# Side chains at an interface: a minibinder for MraZ

The target is MraZ, a bacterial transcriptional regulator, here from Sphingomonadales. The sequence shown may be one domain of the protein.

Target sequence: MADRELFEGFALQAVDQKGRVAIPADLRAAAERNSDIRQIVVGLHPFDPCLSAHDLSWSKEKYERLDRKEQQAADRGEDADPRAKRRAFGQVEKAPFDDSGRFVIPPFFRMKAGIQKWALFYGSGETFDIWAPERLMGDPDADPTLREICEYLCQAKGVTL

The site is made mostly of strands and loops, with a small contribution from a helix, and it mixes charged and nonpolar side chains. The binder is a helical miniprotein of 87 residues.

Starting binder: GLEEILLLKRILKKLKKKFHKAYNLFFKISDELDEAEESPEVTDEEIAAIQQRLAAAQVKYEALFNQFDYNDNRLDAAEAEYAAENQ

Folding the sequences together gives this model.
Amino acid sequence: MADRELFEGFALQAVDQKGRVAIPADLRAAAERNSDIRQIVVGLHPFDPCLSAHDLSWSKEKYERLDRKEQQAADRGEDADPRAKRRAFGQVEKAPFDDSGRFVIPPFFRMKAGIQKWALFYGSGETFDIWAPERLMGDPDADPTLREICEYLCQAKGVTL
Amino acid sequence: GLEEILLLKRILKKLKKKFHKAYNLFFKISDELDEAEESPEVTDEEIAAIQQRLAAAQVKYEALFNQFDYNDNRLDAAEAEYAAENQ
């Protein structure tokens, strides 16, 4: 599948006490154009202390990319990291969303990411990220522009972290 | 074979529609429960009845997704086998 709609843009979304949140309209539209079933795959981001999510149709390409990395490591005489596929396919949950884009953040991942009343959605191309604003603002390695975006959105919504 | 592939595609299209309808219903009942919990006139017995409907709706959409996922994996396997046989 060569032509995918990319996940672009950012938004701050309210998370209710049952862990329900709406995928921002632009990210939801990309997910719906990429996959004909309303479901996202949610897991831990490999590098940042946030969640990484994508539409269901991305899973096959994600596998093929990891498989190519394993082949490249083998071509260099190196061992493949077996944990990469375990994280990408074992340590994920599928979350359906409704006509308005609402889904339940899987409880394990909500706790791991520290998501409370607010979730910052941020498009990253083939996937999108879901941050707890508190975690993002406290991460010394975070992208400074992303931190500025978080502050902007919190101020715009009257959110005090 | 090709006949199996076409049948599985038809099954998946039907399951997808049923799944989306079932999940939308689940969230509709969830909204109904939120409204009932905020109303002082709604009894605990009425709330429990809505909770039972919500649990049943959850079981239903989960079953439909599992059927979709099972048949989607079967389609992948059938397509791979067909491609290998017709190289």

All structures and outcomes here are a model's predictions, plausible but untested by experiment. Each trial makes one mutation in the incumbent, the best design so far, and is judged against it.

## Trial 1: Asp34Ser

Q: What happens when Asp34, in the binder's first helix, gives up its charge to become serine?

A: The variant ranks worse, so the start remains the incumbent. Neither design can be placed reliably on the target, which leaves no contacts to explain the difference.

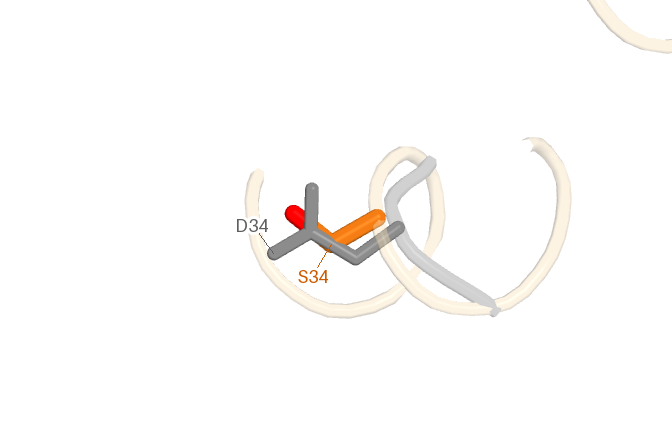
Asp34Ser, with the old binder laid onto the new pose, the old side chain gray and the new one orange; target residues are blue in close-ups, but none is near enough to draw here. Throughout, dashed lines are the polar contacts of just the one model drawn; a bond that most other predictions lack is treated as absent in the text.

## Trial 2: His20Arg

Q: Suppose His20, in the same helix, becomes a long, positively charged arginine. How does the binder fare?

A: It is inferior by the score, and histidine stays. The binder's position is uncertain with either residue, so the cause is unclear.

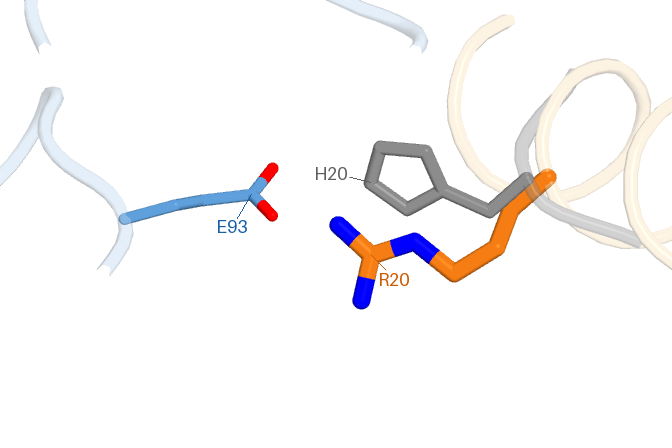
His20Arg with target Glu93, the old binder laid onto the new pose.

## Trial 3: Glu37Phe

Q: What about exchanging the binder's acidic Glu37, late in the first helix, for a nonpolar phenylalanine?

A: Computed binding goes down, and the mutation is dropped. Again, there is no dependable arrangement of the two proteins to interpret.

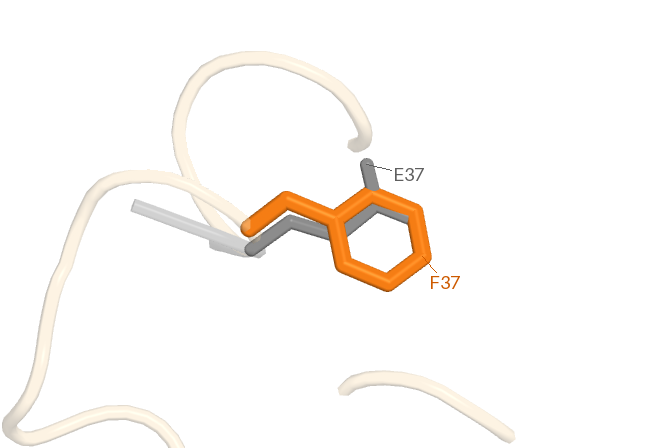
Glu37Phe, with the old binder laid onto the new pose and no target residue near enough to draw.

## Trial 4: Phe68Trp

Q: In the binder's second helix, what does enlarging Phe68 to tryptophan do?

A: The design ranks far better and becomes the incumbent. It now has a well-defined position, with Trp68 resting against target Ile37, in a loop, and Leu56, in a helix. The broad double ring plausibly shelters these nonpolar side chains from water and gives the binder an anchor.

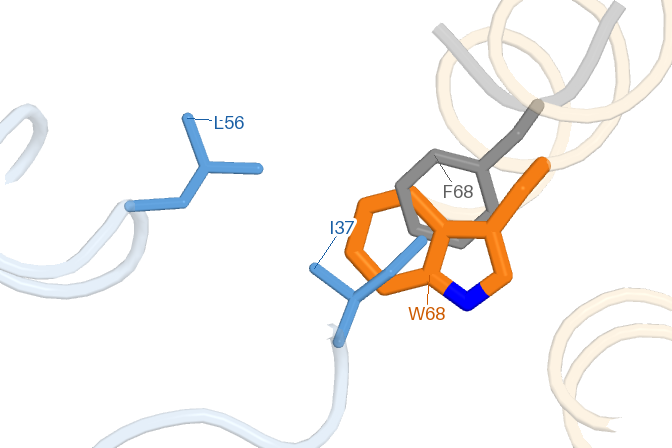
Phe68Trp with target Ile37 and Leu56.

## Trial 5: Trp68Tyr

Q: How does tyrosine, a single ring with a hydroxyl, compare at binder position 68?

A: It is predicted to diminish binding, so Trp68 stays. Tyrosine meets target Ile37 but misses Leu56. Elsewhere, binder Phe19 parts from target Gln39, and binder Phe65 from target Ile37 and Leu56. In this design, the larger ring may help seat its neighbours.

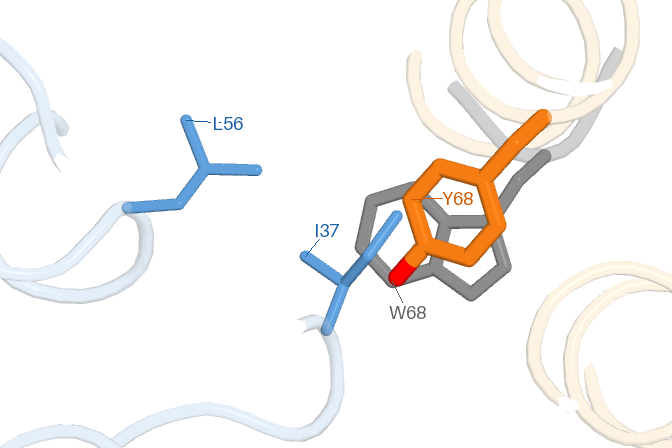
Trp68Tyr with target Ile37 and Leu56.

## Trial 6: Asp72Lys

Q: One turn along the binder's second helix, what follows from reversing a charge with Asp72Lys?

A: Computed binding goes up, and Lys72 is carried forward. The old aspartate forms a salt bridge with target Lys60, whereas the lysine finds no lasting partner. Binder Asp76 also loses its bridge to Lys60, while binder His20 gains contact with target Ile37.

The contacts do not fully explain this. Perhaps releasing Lys60 lets the first helix settle more favorably. A salt bridge in a model need not mark the best residue for a position.

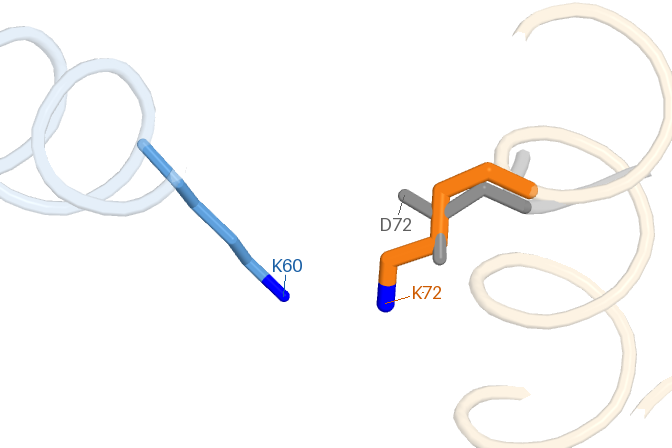
Asp72Lys with target Lys60.

## Trial 7: Phe65Val

Q: What if Phe65, also in the binder's second helix, shrinks to valine?

A: The rank is about the same, and the incumbent stands. Phenylalanine lies against target Ile37, Gln39, Leu56 and Lys94, while valine only grazes Ile37 and Gln39. Binder Tyr61 also leaves target Pro96. A new salt bridge between binder Asp69 and target Lys94 may offset these losses.

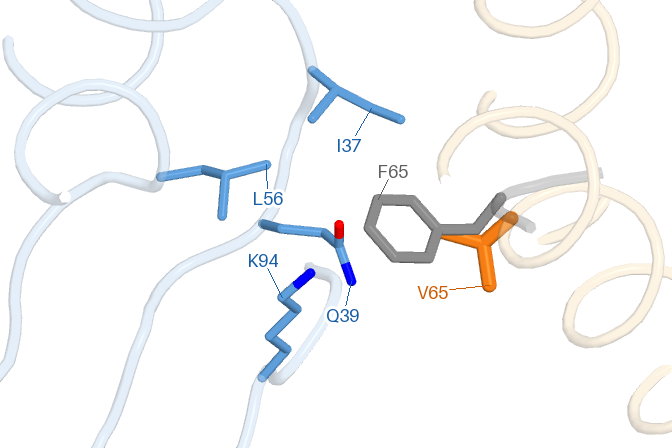
Phe65Val with target Ile37, Gln39, Leu56 and Lys94.

## Trial 8: Phe65Asn

Q: And if binder Phe65 becomes a small, polar asparagine?

A: This variant is inferior by the score and is set aside. Asn65 trades the ring's packing for a hydrogen bond to target Gln39. The contacts gained and lost elsewhere match those with valine, which suggests that polarity is the difficulty. An amide is costly to remove from water, and bonding to Gln39 may not repay that cost.

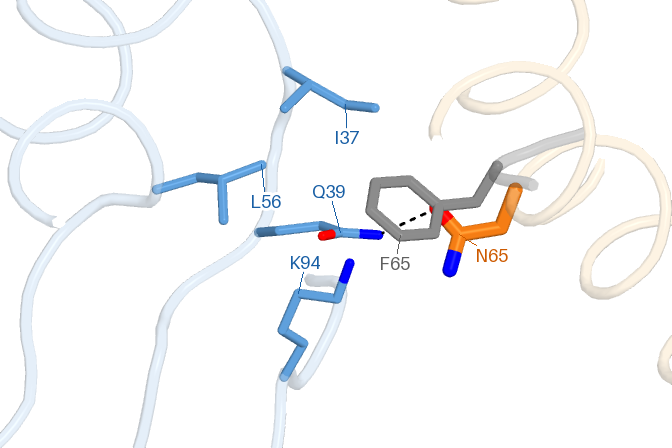
Phe65Asn with target Ile37, Gln39, Leu56 and Lys94.

## Trial 9: Phe65Tyr

Q: What comes of adding a hydroxyl to the ring of binder Phe65?

A: Predicted binding is essentially unchanged, and phenylalanine is retained. Tyrosine touches the same target residues and adds a hydrogen bond to Lys94, while binder His20 loses contact with target Ile37. The gain and loss may cancel, or the new bond may be worth little more than one to water.

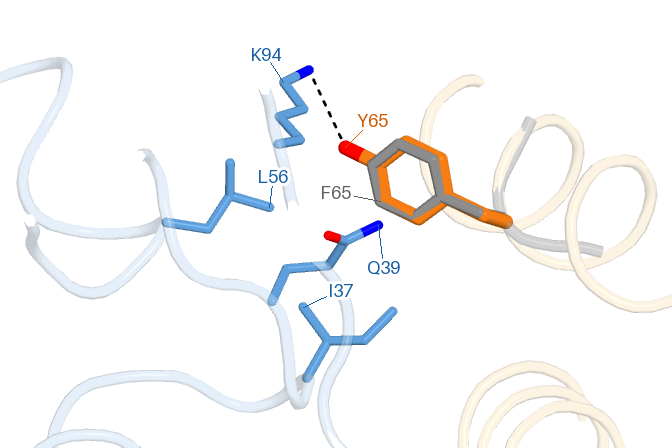
Phe65Tyr with target Ile37, Gln39, Leu56 and Lys94.

## Trial 10: Asn24Met

Q: Back in the binder's first helix, how does a flexible, nonpolar methionine do in place of Asn24?

A: Computed binding goes down sharply, so Asn24 stays. Asparagine nestles against target Asp99, hydrogen bonding to both its backbone and its side chain. Methionine cannot reproduce those bonds and leans on target Asp98 instead.

Binder Phe19 loses target Gln39, and binder His20 loses target Ile37 and its bond to the Arg38 backbone. New polar links form from binder Lys16, His20 and Asp31 to target Asp36, Asp99 and Arg20, respectively, but apparently do not compensate.

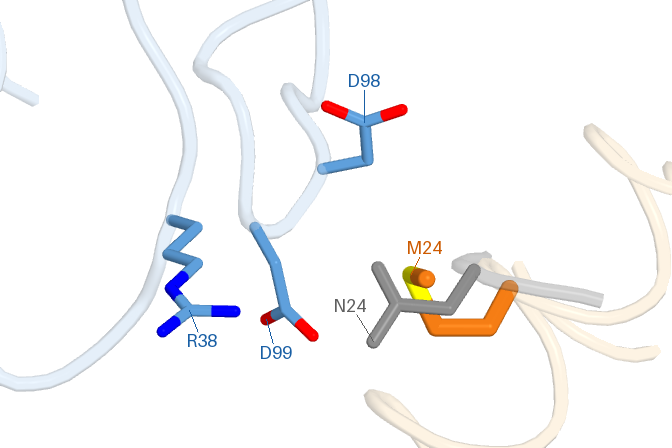
Asn24Met with target Arg38, Asp98 and Asp99.

## Trial 11: Asn24His

Q: What does histidine, with its polar ring, do at binder position 24?

A: It ranks worse than the incumbent and is not kept. His24 makes no persistent contact, so the bonds to target Asp99 vanish, and binder Phe27 separates from target Asp98. Taken with methionine, this suggests that the loop needs asparagine's particular reach and bonding geometry.

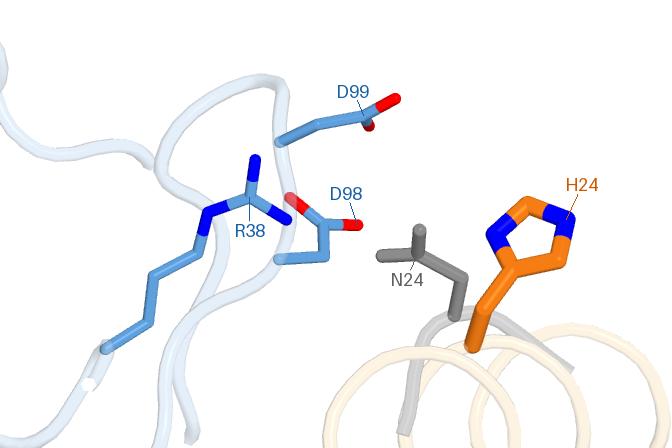
Asn24His with target Arg38, Asp98 and Asp99.

## Trial 12: His20Phe

Q: What happens when binder His20 trades its ring for that of phenylalanine?

A: The mutation is predicted to diminish binding greatly, and histidine remains. His20 sits against target Ile37 and Arg38 and hydrogen bonds to the Arg38 backbone. With phenylalanine, whose ring cannot make that bond, the binder can no longer be placed reliably. A compact polar ring probably helps locate this helix.

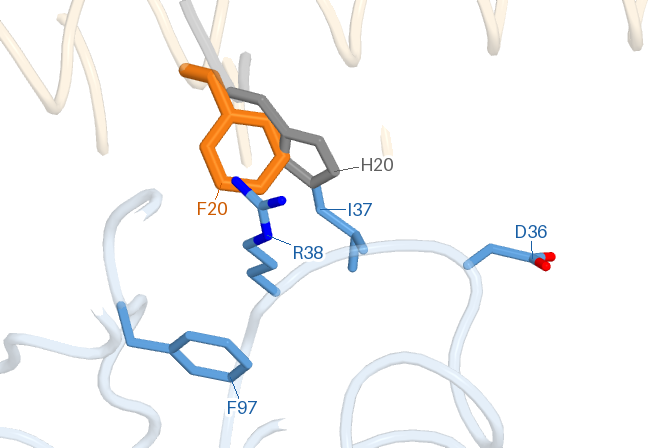
His20Phe with target Asp36, Ile37, Arg38 and Phe97.

## Trial 13: Phe27Asp

Q: How does the binder respond when Phe27, in its first helix, becomes a negatively charged aspartate?

A: It ranks far worse, so Phe27 is kept. The ring fits against target Arg20, Asp98, Arg102 and Phe103. Aspartate might seem a match for the arginines, but the binder adopts a different pose in which Asp27 merely brushes target Lys18. Arginines also offer flat faces and hydrocarbon stems, which likely suit an aromatic partner here.

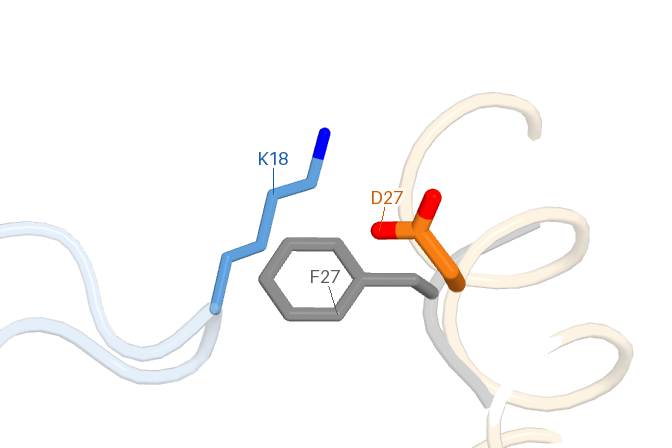
Phe27Asp with target Lys18, the old binder laid onto the new pose.

## Trial 14: Tyr23Val

Q: One turn earlier, what is the effect of replacing binder Tyr23 with the smaller valine?

A: The variant is far superior by the score and takes over as incumbent. Tyrosine contacts target Pro96, Phe97 and Asp98 and hydrogen bonds to the Pro96 backbone. Valine loses that bond yet touches the same residues. Contacts alone do not explain the gain, but a compact side chain may let the helix lie against this stretch with less crowding.

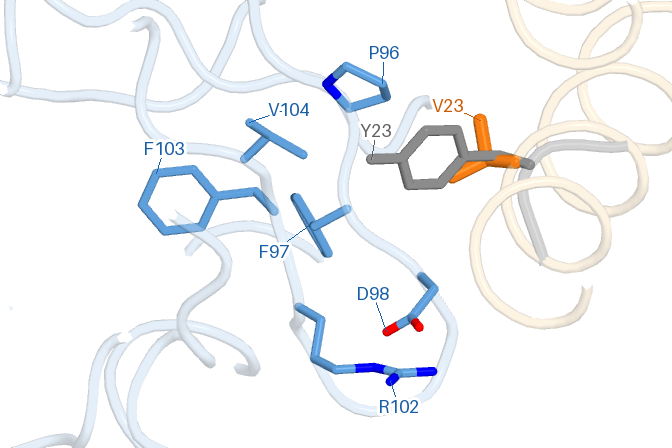
Tyr23Val with target Pro96, Phe97, Asp98, Arg102, Phe103 and Val104.

## Trial 15: Trp68Tyr

Q: With Lys72 and Val23 now in the binder, how does Trp68Tyr fare?

A: It ranks about level with the incumbent, which keeps Trp68. Tyrosine again holds target Ile37 and loses Leu56, and binder Phe65 slips away from target Gln39. The same mutation ranks worse in trial 5, so its cost depends on the rest of the binder. A better-seated first helix may reduce reliance on tryptophan.

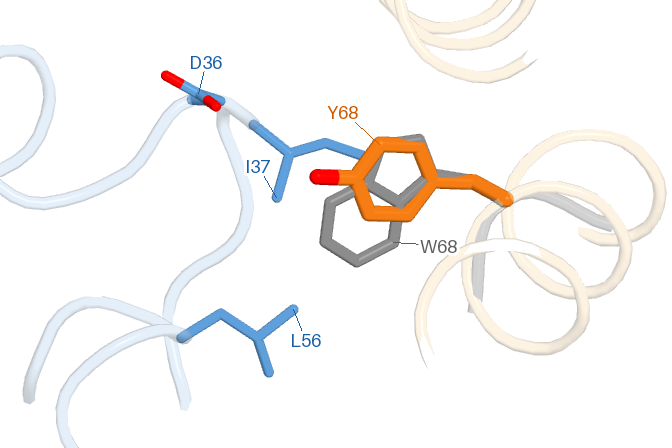
Trp68Tyr with target Asp36, Ile37 and Leu56.

## The design with Tyr23Val, Phe68Trp and Asp72Lys

The best design overall carries these three mutations. It ranks far better than the start, and its interface is predicted with confidence.

Final binder: GLEEILLLKRILKKLKKKFHKAVNLFFKISDELDEAEESPEVTDEEIAAIQQRLAAAQVKYEALFNQWDYNKNRLDAAEAEYAAENQ

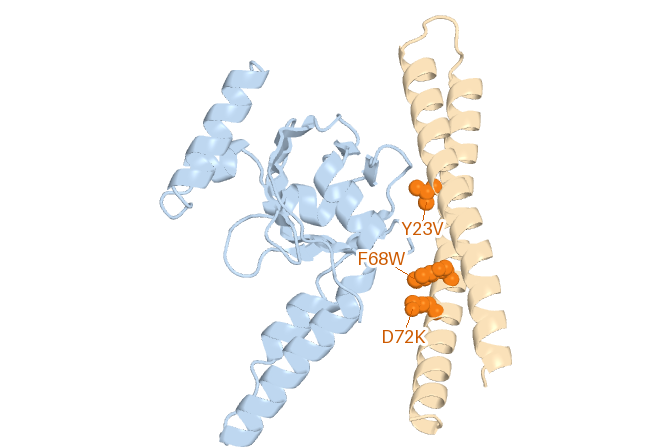
The whole final complex, with the target pale blue, the binder pale orange and the side chains that differ from the start as orange spheres.

What does MraZ want from a binder? Along the first helix, the predictions favor histidine at 20 to bond with the target's Arg38 backbone, a compact nonpolar residue at 23 against Pro96 through Asp98, asparagine at 24 to bond with Asp99, and an aromatic ring at 27 beside Arg20, Arg102 and Phe103. Farther along, binder Asp31, Asp34 and Glu37 form modelled salt bridges with the target's basic patch of Lys18, Arg20 and Arg102, though no trial tests them in this pose.

On the second helix, the predictions favor covering target Ile37 and Leu56. Tryptophan at binder position 68 does this, although tyrosine ranks similarly in the final design. Position 65 accepts phenylalanine, tyrosine or valine, and lysine is preferred to aspartate at 72.

The binder residues they disfavor are phenylalanine at 20, tyrosine at 23, methionine or histidine at 24, aspartate at 27 and asparagine at 65. Arginine at 20, serine at 34 and phenylalanine at 37 also rank worse, though they are tried only in the starting design.